Scientist: The target is a Nudix hydrolase domain-containing protein from Hyphomicrobiales: MRRVPPRGQMSGMWLLRSLLPIAPFVRRLRHGMTLGVRAIAIRDDRVLLVRHTYTPGWHLPGGGVDVGETAEAAARRELMEEANARATGPLLLHGVFFNPRVGGRDHVVCFRVGDFEQGPLPGPTFEIAEVGTFPLGALPPDTTTSTRRRLEELASGRAPDDCW

The starting binder is an antibody Fv: VH: EVQLVESGGGLVQPGRSLRLSCTASGFSDSSDSIDWVRQAPGKGLEWVAEIKIFVGKLHTEYAESVKGRFTISRDDSKSIVYLQMNSLRTEDTALYYCTRGIYRLDSIDLWAYTDVWGKGTTVTVSS VL: DIQMTQSPSSVSASVGDRVTITCRASQSIGSNLNWYQQKPGKAPKLLIYKAKTLQSGVPSRFSGSGSGTDFTLTISSLQPEDFASYFCQQQDWLTVTFGGGTKVEME

Predicted complex (target, then binder):
């Protein structure tokens, strides 16, 4: 004869087990951070930049890391989606940066794209107003400060800053 | 047709100051630097100082032998680069070349070379 | 700072000879090494940049090789106009360094 434990004890243990699946979710809501990626793609002294429809200025190609993908995979995907550029070799990590502008909850992983195949530059989309390549000596005036900092770090060989 | 013309050389006593000028013409939109390179009589080449603009910011660099004594600067309105040489020593005696440096960058590598040299201006530091 | 050691300091050679000049960096500089020719009383002239790339107008008898720390300039068949001094140079964002030079003289 098998006896089921009293419901009081089973309810206590059952309640704890019922909450375990949602504990990571609640923790994410309270303490979660976002992760974004940016890609430095330079060839012949020209950098690949994008202008988004929803933010001012010229930026490095990039976006958010999707659930289930690595940061490197996200950088490859965003580079292809935004700029029609296919990375053909390993990406090199440039740095990981705190981004204070998104409520103190955002970090950016920046990659250098050594080998890539550039297709025709895409026309505008709902998210991307413009895509272009620019000489490092003649960047658009409204190129973002964060973009300029990353390019200076690359050229000088100094250690990357810790803020975006 | 990039051309570099140096001026301001001469004979000065130790401890005195001299200012060299480099007038640059024919520059393109590419990333360029202006450097000073000197050559003592019968000796090799010694880099002195560099000034360049990169991503909208001015950068200057100096050889250890001249840090604190020499200052490189740029007058944007006249396309002139200056080398202010203070506290001159006899070992600063040399022919001073103004040069253009070319910097090239890709995602992985930076490489640079000097493709234009002026004729030079002579600085003699002696008692 | 990076030191550039150039050898030999001089070489005596005849027209038609193969001349080899070496340059060694104190640490790896990849392929970021340039070669210059200087004739007496003249400013230096760029021959080779990025270790191996000939500057426009430079005769094909000049060639560069090497990477990392060891680099070579080769003149495959010396001509009368090649008697000059030769300098290697490393240039990066922070510093520019020249080798001590090699004088190529008529034997």
């Amino acid at each position: 004869m098998r006896r089921v434990p009293p419901r009081g004890q089973m309810s206590g243990m059952w309640l704890l087990r019922s909450l375990l699946p949602i504990a990571p979710f609640v923790r994410r809501l309270r303490h979660g951070m976002t992760l974004g990626v940016r890609a430095i793609a330079i060839r012949d002294d020209r950098v690949l930049l994008v202008r988004h429809t929803y933010t001012p200025g010229w930026h490095l190609p990039g976006g958010g890391v999707d659930v289930g993908e690595t940061a490197e995979a996200a950088a490859r995907r965003e580079l292809m989606e935004e700029a029609n550029a296919r990375a053909t070799g390993p990406l090199l990590l440039h740095g990981v940066f705190f981004n204070p502008r998104v409520g103190g909850r955002d970090h950016v992983v920046c990659f250098r794209v050594g080998d890539f195949e550039q297709g025709p530059l895409p026309g505008p989309t709902f998210e991307i107003a413009e895509v272009g390549t620019f000489p490092l000596g003649a960047l658009p005036p409204d190129t973002t400060t964060s973009t300029r900092r990353r390019l200076e770090e690359l050229a000088s060989g100094r250690a990357p800053d810790d803020c975006w | 047709e990039v051309q570099l013309v140096e001026s301001g050389g001469g004979l000065v006593q130790p401890g005195r100051s001299l200012r060299l000028s480099c007038t640059a013409s024919g520059f393109s939109d590419s990333s360029d630097s202006i450097d000073w390179v000197r050559q003592a009589p019968g000796k090799g080449l010694e880099w002195v100082a560099e000034i360049k603009i990169f991503v909208g910011k001015l950068h200057t660099e100096y050889a250890e032998s001249v840090k604190g004594r020499f200052t490189i600067s740029r007058d944007d309105s006249k396309s002139i680069v200056y080398l202010q040489m203070n506290s001159l020593r006899t070992e600063d005696t040399a022919l001073y070349y103004c040069t253009r440096g070319i910097y090239r960058l890709d995602s992985i590598d930076l490489w640079a070379y000097t493709d234009v040299w002026g004729k030079g201006t002579t600085v003699t530091v002696s008692s | 700072d990076i030191q550039m050691t150039q050898s030999p300091s001089s070489v005596s050679a005849s027209v038609g000879d193969r001349v080899t000049i070496t340059c060694r960096a104190s640490q790896s500089i990849g392929s970021n090494l340039n070669w210059y020719q200087q004739k007496p009383g003249k400013a230096p002239k760029l021959l080779i940049y990025k270790a191996k790339t000939l500057q426009s107008g430079v005769p094909s008898r000049f060639s560069g090789s090497g990477s990392g720390t060891d680099f070579t300039l080769t003149i495959s068949s010396l001509q009368p106009e090649d008697f000059a001094s030769y300098f290697c140079q490393q240039q990066d964002w922070l510093t520019v360094t020249f080798g001590g030079g090699t004088k190529v003289e008529m034997e």

Where do they meet?

Colleague: Around the target helix carrying Arg148, Leu151, Glu152 and Ala155, the strands bearing Ile42 and Val113, and loop residues Asp45 and Leu136. All structures and outcomes here are computed predictions, not assay results. Binder residues are marked VH or VL and numbered sequentially along each chain; unmarked residues are the target's.

Scientist: The first step pairs VH Asp29Ile with VH Ser31Gly in CDR-H1. The aspartate has no consistent contact, and the serine grazes Asp45 and Gly137. Does this help or harm binding?

Colleague: It harms predicted binding greatly, leaving no reliable placement on the target. Such light contacts don't explain that, though glycine might loosen the loop.

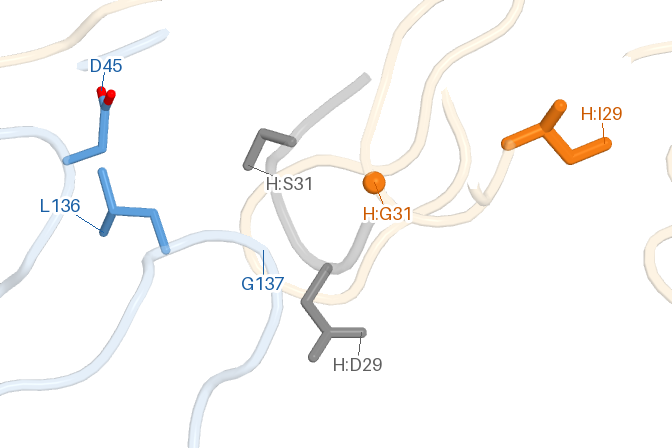
VH Ser31Gly and VH Asp29Ile near Asp45, Leu136 and Gly137, with old side chains gray, new ones orange and target residues blue. Dashes in these pictures mark polar contacts in a single prediction; some don't hold up in repeat predictions, and the text doesn't count them.

Scientist: In CDR-H3, VH Ser107 hydrogen-bonds to the backbone of Ile40, Ile42 and Val113, while VH Ile108 rests against Leu92 and Gly114. Is VH Ser107Leu with VH Ile108Phe an improvement?

Colleague: No, a large predicted regression, with no dependable bound structure. Leucine lacks the hydroxyl for those bonds, and either larger side chain could crowd the strands.

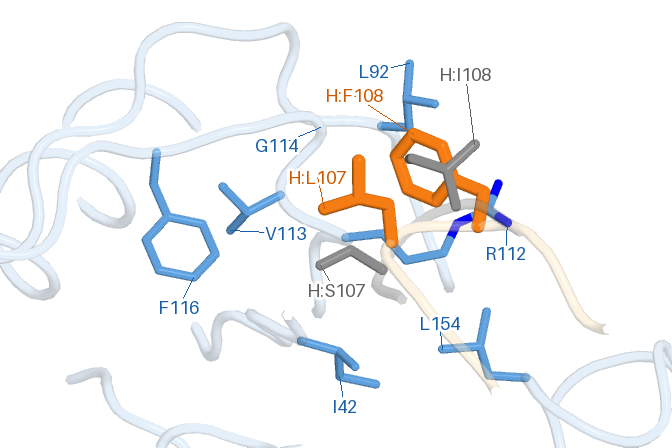
VH Ser107Leu and VH Ile108Phe beside Ile42, Leu92, Val113 and Gly114.

Scientist: VH Phe54, in CDR-H2, lies against Leu136, Leu151, Glu152 and Ala155. Is VH Phe54Gln predicted to bind more strongly?

Colleague: No, it appears to bind far more weakly, and its position becomes uncertain. A polar amide probably cannot replace the ring on this largely nonpolar patch.

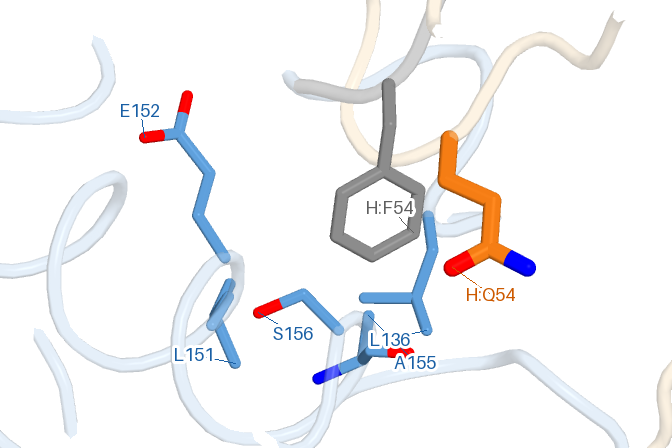
VH Phe54Gln among Leu136, Leu151, Glu152 and Ala155.

Scientist: In CDR-H3, VH Arg104 brushes Asp45. VH Leu105 bonds to Asp45 through its backbone and touches Ile42, Leu136, Leu154 and Ala155. Tell me plainly whether VH Arg104Glu with VH Leu105Tyr helps or harms.

Colleague: It does severe harm in the prediction, and no clear binding mode emerges. Glutamate may repel Asp45, or tyrosine may bury its hydroxyl among nonpolar groups.

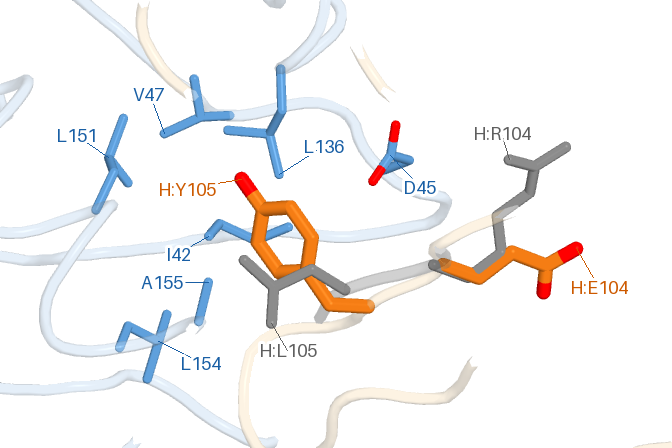
VH Leu105Tyr and VH Arg104Glu, laid onto the earlier design's pose, near Ile42, Asp45, Leu136 and Leu154.

Scientist: VH Asp29Met with VH Phe54Ile changes the aspartate without a steady partner and the ring between Leu136 and the helix. Is that an improvement?

Colleague: No, a predicted regression. Methionine finds no steady partner either. Isoleucine touches Glu152, Ala155 and Ser156 but misses both leucines, perhaps for lack of reach. VH Val55 also loses Leu139 and its hydrogen bond to Arg148, and VH Leu110 loses Ala155.

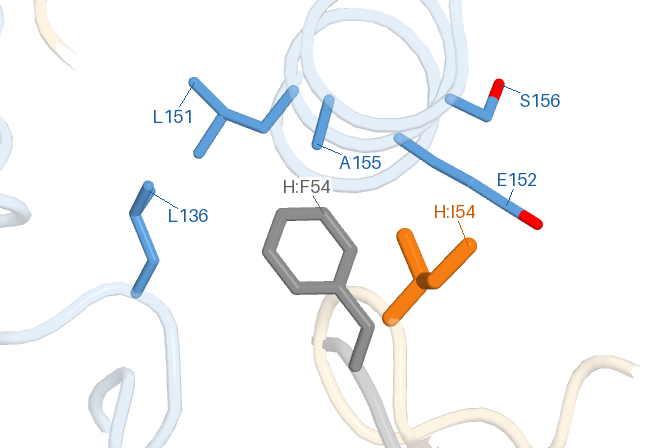
VH Phe54Ile with Leu136, Leu151, Glu152, Ala155 and Ser156.

Scientist: VH Ser31 skims Asp45 and Gly137, and VH Leu110, in CDR-H3, sits against Ala155. Is VH Ser31Thr with VH Leu110Trp expected to bind more strongly?

Colleague: No, it is expected to bind much more weakly, with no trustworthy contacts to read. Tryptophan may be too bulky beside the helix, though threonine could share the blame.

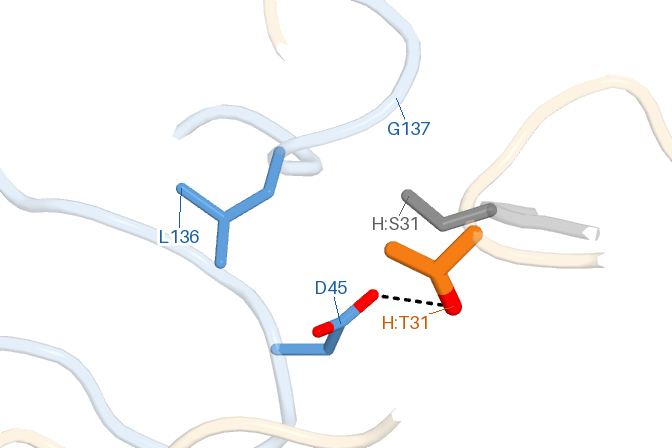
VH Ser31Thr near Asp45, Leu136 and Gly137.

Scientist: VH Lys57, in CDR-H2, forms a salt bridge with Glu152, and VH Ser107 bonds to the strands' backbone. Does VH Lys57His with VH Ser107Val help or harm?

Colleague: It harms modelled binding badly, and the Fv has no settled position. Histidine is mostly uncharged and valine has no hydroxyl, so two polar anchors may go at once.

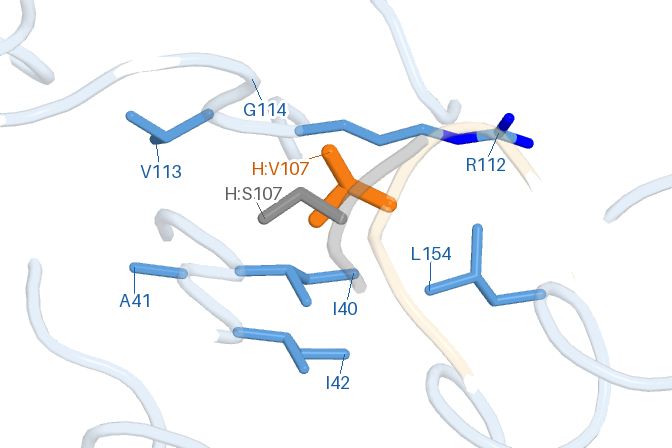
VH Ser107Val beside Ile40, Ile42, Arg112 and Val113.

Scientist: VH Phe54Asn with VH Tyr103Gln replaces the ring on the Leu136 and Leu151 patch and a CDR-H3 tyrosine grazing Asp45. Does that represent an improvement?

Colleague: No, computed binding regresses. Asparagine keeps only Ala155, glutamine still grazes Asp45, and VH Val55 loses Leu139 and Arg148. VH Arg104 and VH Asp106 gain polar contacts with Asp44, and VH Lys57 leans on Glu152, but these apparently cannot repay the lost packing.

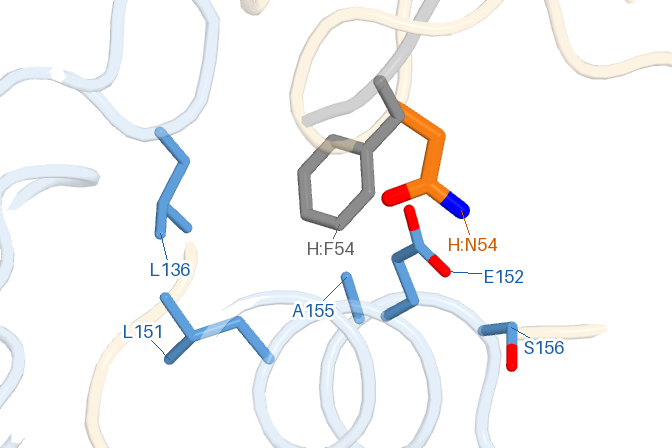
VH Phe54Asn with Leu136, Leu151, Glu152 and Ala155.

Scientist: VH Leu105 lies among Ile42, Leu136, Leu154 and Ala155, and VH Leu110 touches Ala155. Is VH Leu105Phe with VH Leu110Ile predicted to bind more strongly?

Colleague: Yes, it appears to bind far more strongly, replacing the start as the best design so far. Phenylalanine keeps the backbone bonds to Asp45 and all the packing except Ile42, while isoleucine keeps Ala155. The ring may fill this hollow better, but neither substitution can be credited alone. If so, the earlier tyrosine variant suffered from its hydroxyl or its accompanying glutamate.

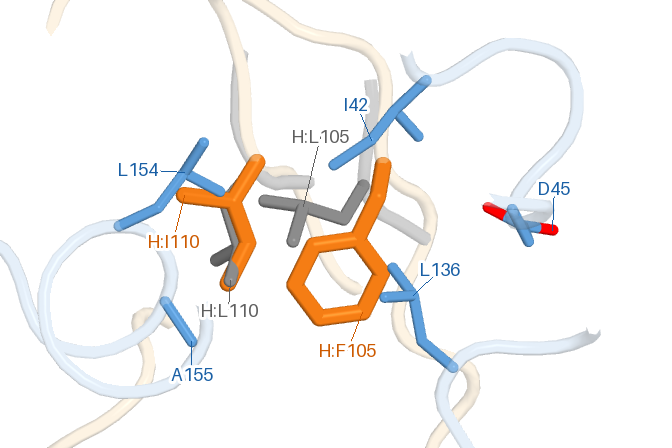
VH Leu105Phe and VH Leu110Ile with Ile42, Asp45, Leu136, Leu154 and Ala155.

Scientist: In that design, VH Val55 of CDR-H2 touches Leu139, Arg148, Leu151 and Glu152, and its backbone bonds to Leu136 and Arg148. VH Tyr103 brushes Asp45. Does adding VH Val55Ile and VH Tyr103Ile help or harm?

Colleague: It greatly harms predicted binding. VH Ile103 still brushes Asp45, but VH Ile55 retains only Leu151 and Glu152, and VH Phe54 loses those two. The extra carbon may push CDR-H2 out of a snug fit.

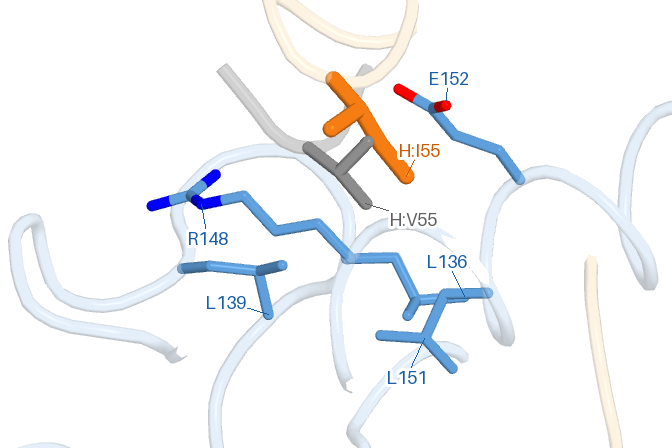
VH Val55Ile among Leu136, Leu139, Arg148, Leu151 and Glu152.

Scientist: VH Asp106, in CDR-H3, has only glancing contact with Ile42 and Leu154. Is VH Asp106Thr an improvement?

Colleague: Yes, a predicted improvement, and it is carried forward. Threonine's contacts are just as faint, so they don't explain the gain. Removing a charge near nonpolar residues may help.

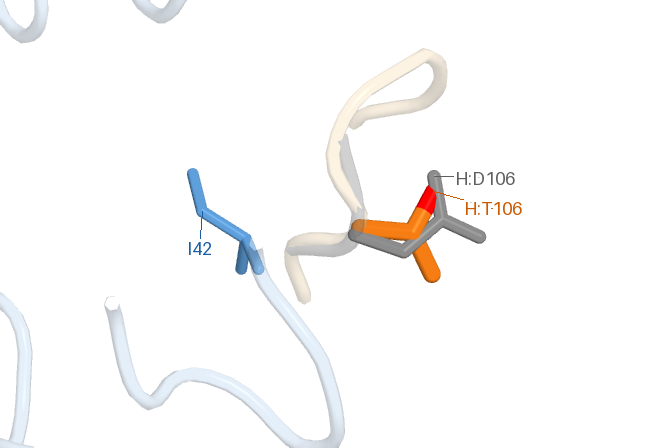
VH Asp106Thr beside Ile42.

Scientist: This step combines VH Phe54Met and VH Ser107Tyr, changing the ring against Leu136 and the helix, and the serine bonded to the strands. Is stronger binding predicted?

Colleague: No, it is predicted to be far weaker, without a credible bound arrangement. Tyrosine's hydroxyl probably sits too far out to replace serine's, and methionine lacks the ring's flat face.

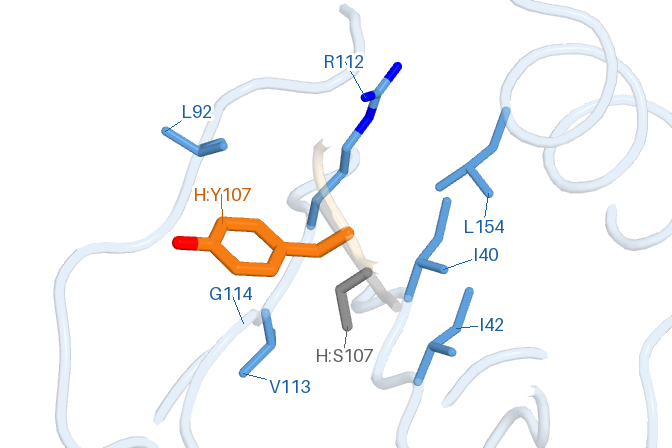
VH Ser107Tyr with Ile40, Ile42, Leu92, Arg112 and Val113.

Scientist: VH Ser30, in CDR-H1, just reaches Gly137, and VH Ser107 nestles against Arg112 and Val113 while making its hydrogen bonds. Tell me whether VH Ser30Phe with VH Ser107Ile helps or harms.

Colleague: It harms computed binding heavily, and the Fv cannot be placed with confidence. Losing the small hydroxyl-bearing residue at the strands is again the likely cause, though the added ring may contribute.

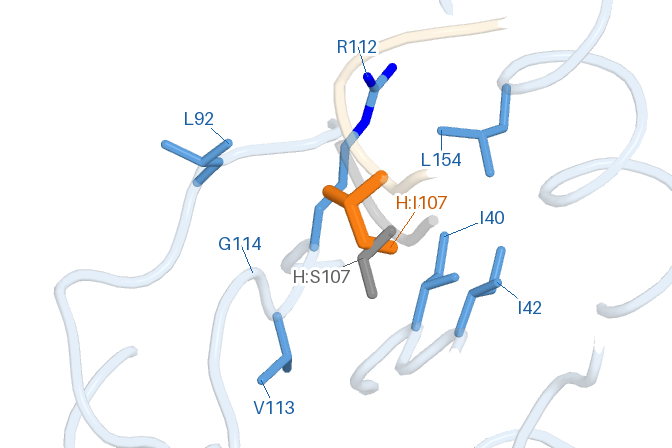
VH Ser107Ile with Ile40, Ile42, Arg112 and Val113.

Scientist: VH Ser31 now grazes only Gly137, and VH Lys57 pairs with Glu152. Is VH Ser31Val with VH Lys57Arg an improvement on the best design so far?

Colleague: Yes, predicted binding improves, and both are kept. Valine gains contact with Leu136, while arginine preserves the salt bridge and also lies against Glu152. Either addition could account for the gain.

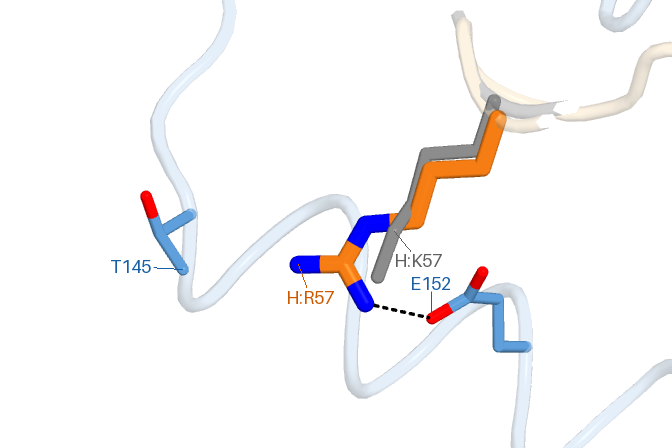
VH Lys57Arg near Thr145 and Glu152.

Scientist: VL Trp93, in CDR-L3, covers Ala155 and Ser156, and VH Tyr103 skims Asp45. Is VH Tyr103Asn with VL Trp93Leu predicted to bind more strongly?

Colleague: No, modelled binding is far weaker. Asparagine still skims Asp45, while leucine reaches only Ala155. The broad indole may matter, but every variant replacing VH Tyr103 fares worse, so that ring might support its own loop.

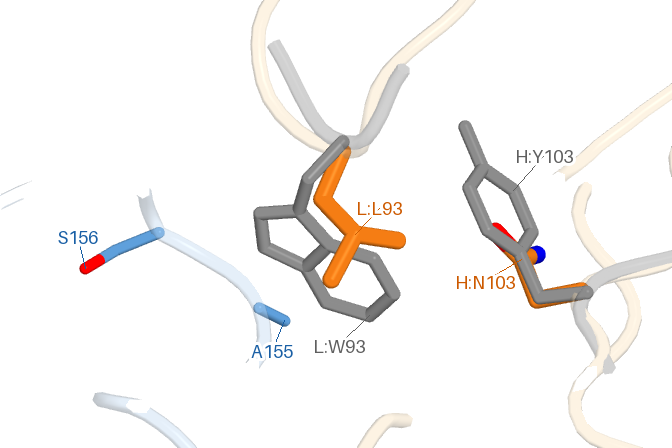
VL Trp93Leu and VH Tyr103Asn with Ala155 and Ser156.

Scientist: Which design is best overall?

Colleague: The one carrying VH Ser31Val, VH Lys57Arg, VH Leu105Phe, VH Asp106Thr and VH Leu110Ile. It has a confidently modelled interface and is predicted to bind far better than the start. Its sequence is: VH: EVQLVESGGGLVQPGRSLRLSCTASGFSDSVDSIDWVRQAPGKGLEWVAEIKIFVGRLHTEYAESVKGRFTISRDDSKSIVYLQMNSLRTEDTALYYCTRGIYRFTSIDIWAYTDVWGKGTTVTVSS VL: DIQMTQSPSSVSASVGDRVTITCRASQSIGSNLNWYQQKPGKAPKLLIYKAKTLQSGVPSRFSGSGSGTDFTLTISSLQPEDFASYFCQQQDWLTVTFGGGTKVEME

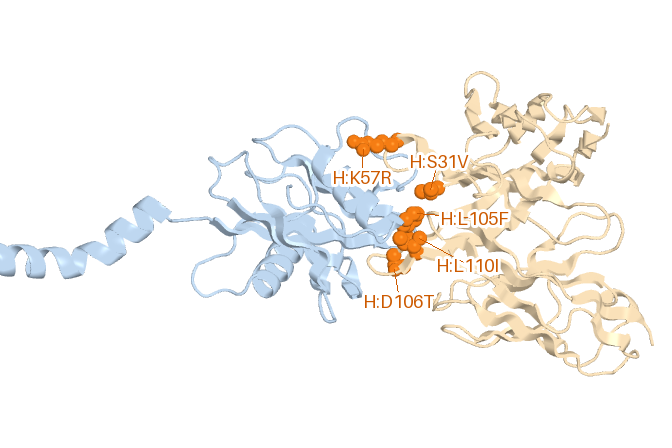
The whole final complex, with the target pale blue, the binder pale orange and side chains that differ from the start as orange spheres.

Scientist: What does this target want from a binder?

Colleague: The predictions favor closely fitted nonpolar groups around Leu136 and the helix: rings at VH Phe54, VH Phe105 and VL Trp93, and compact branched side chains at VH Val31, VH Val55 and VH Ile110. At the strands, they favor the small hydroxyl of VH Ser107, flanked by uncharged VH Thr106 and nonpolar VH Ile108. Positive charges suit the target's acids, with VH Arg57 joining VH His59 at Glu152 and VH Arg104 meeting Asp45.

They disfavor giving up the ring of VH Phe54, enlarging VH Val55 or VH Ser107, and placing an acid beside Asp45. Only VH Phe54Gln and VH Asp106Thr are seen in isolation, so the other preferences are inferred from paired substitutions and modelled contacts.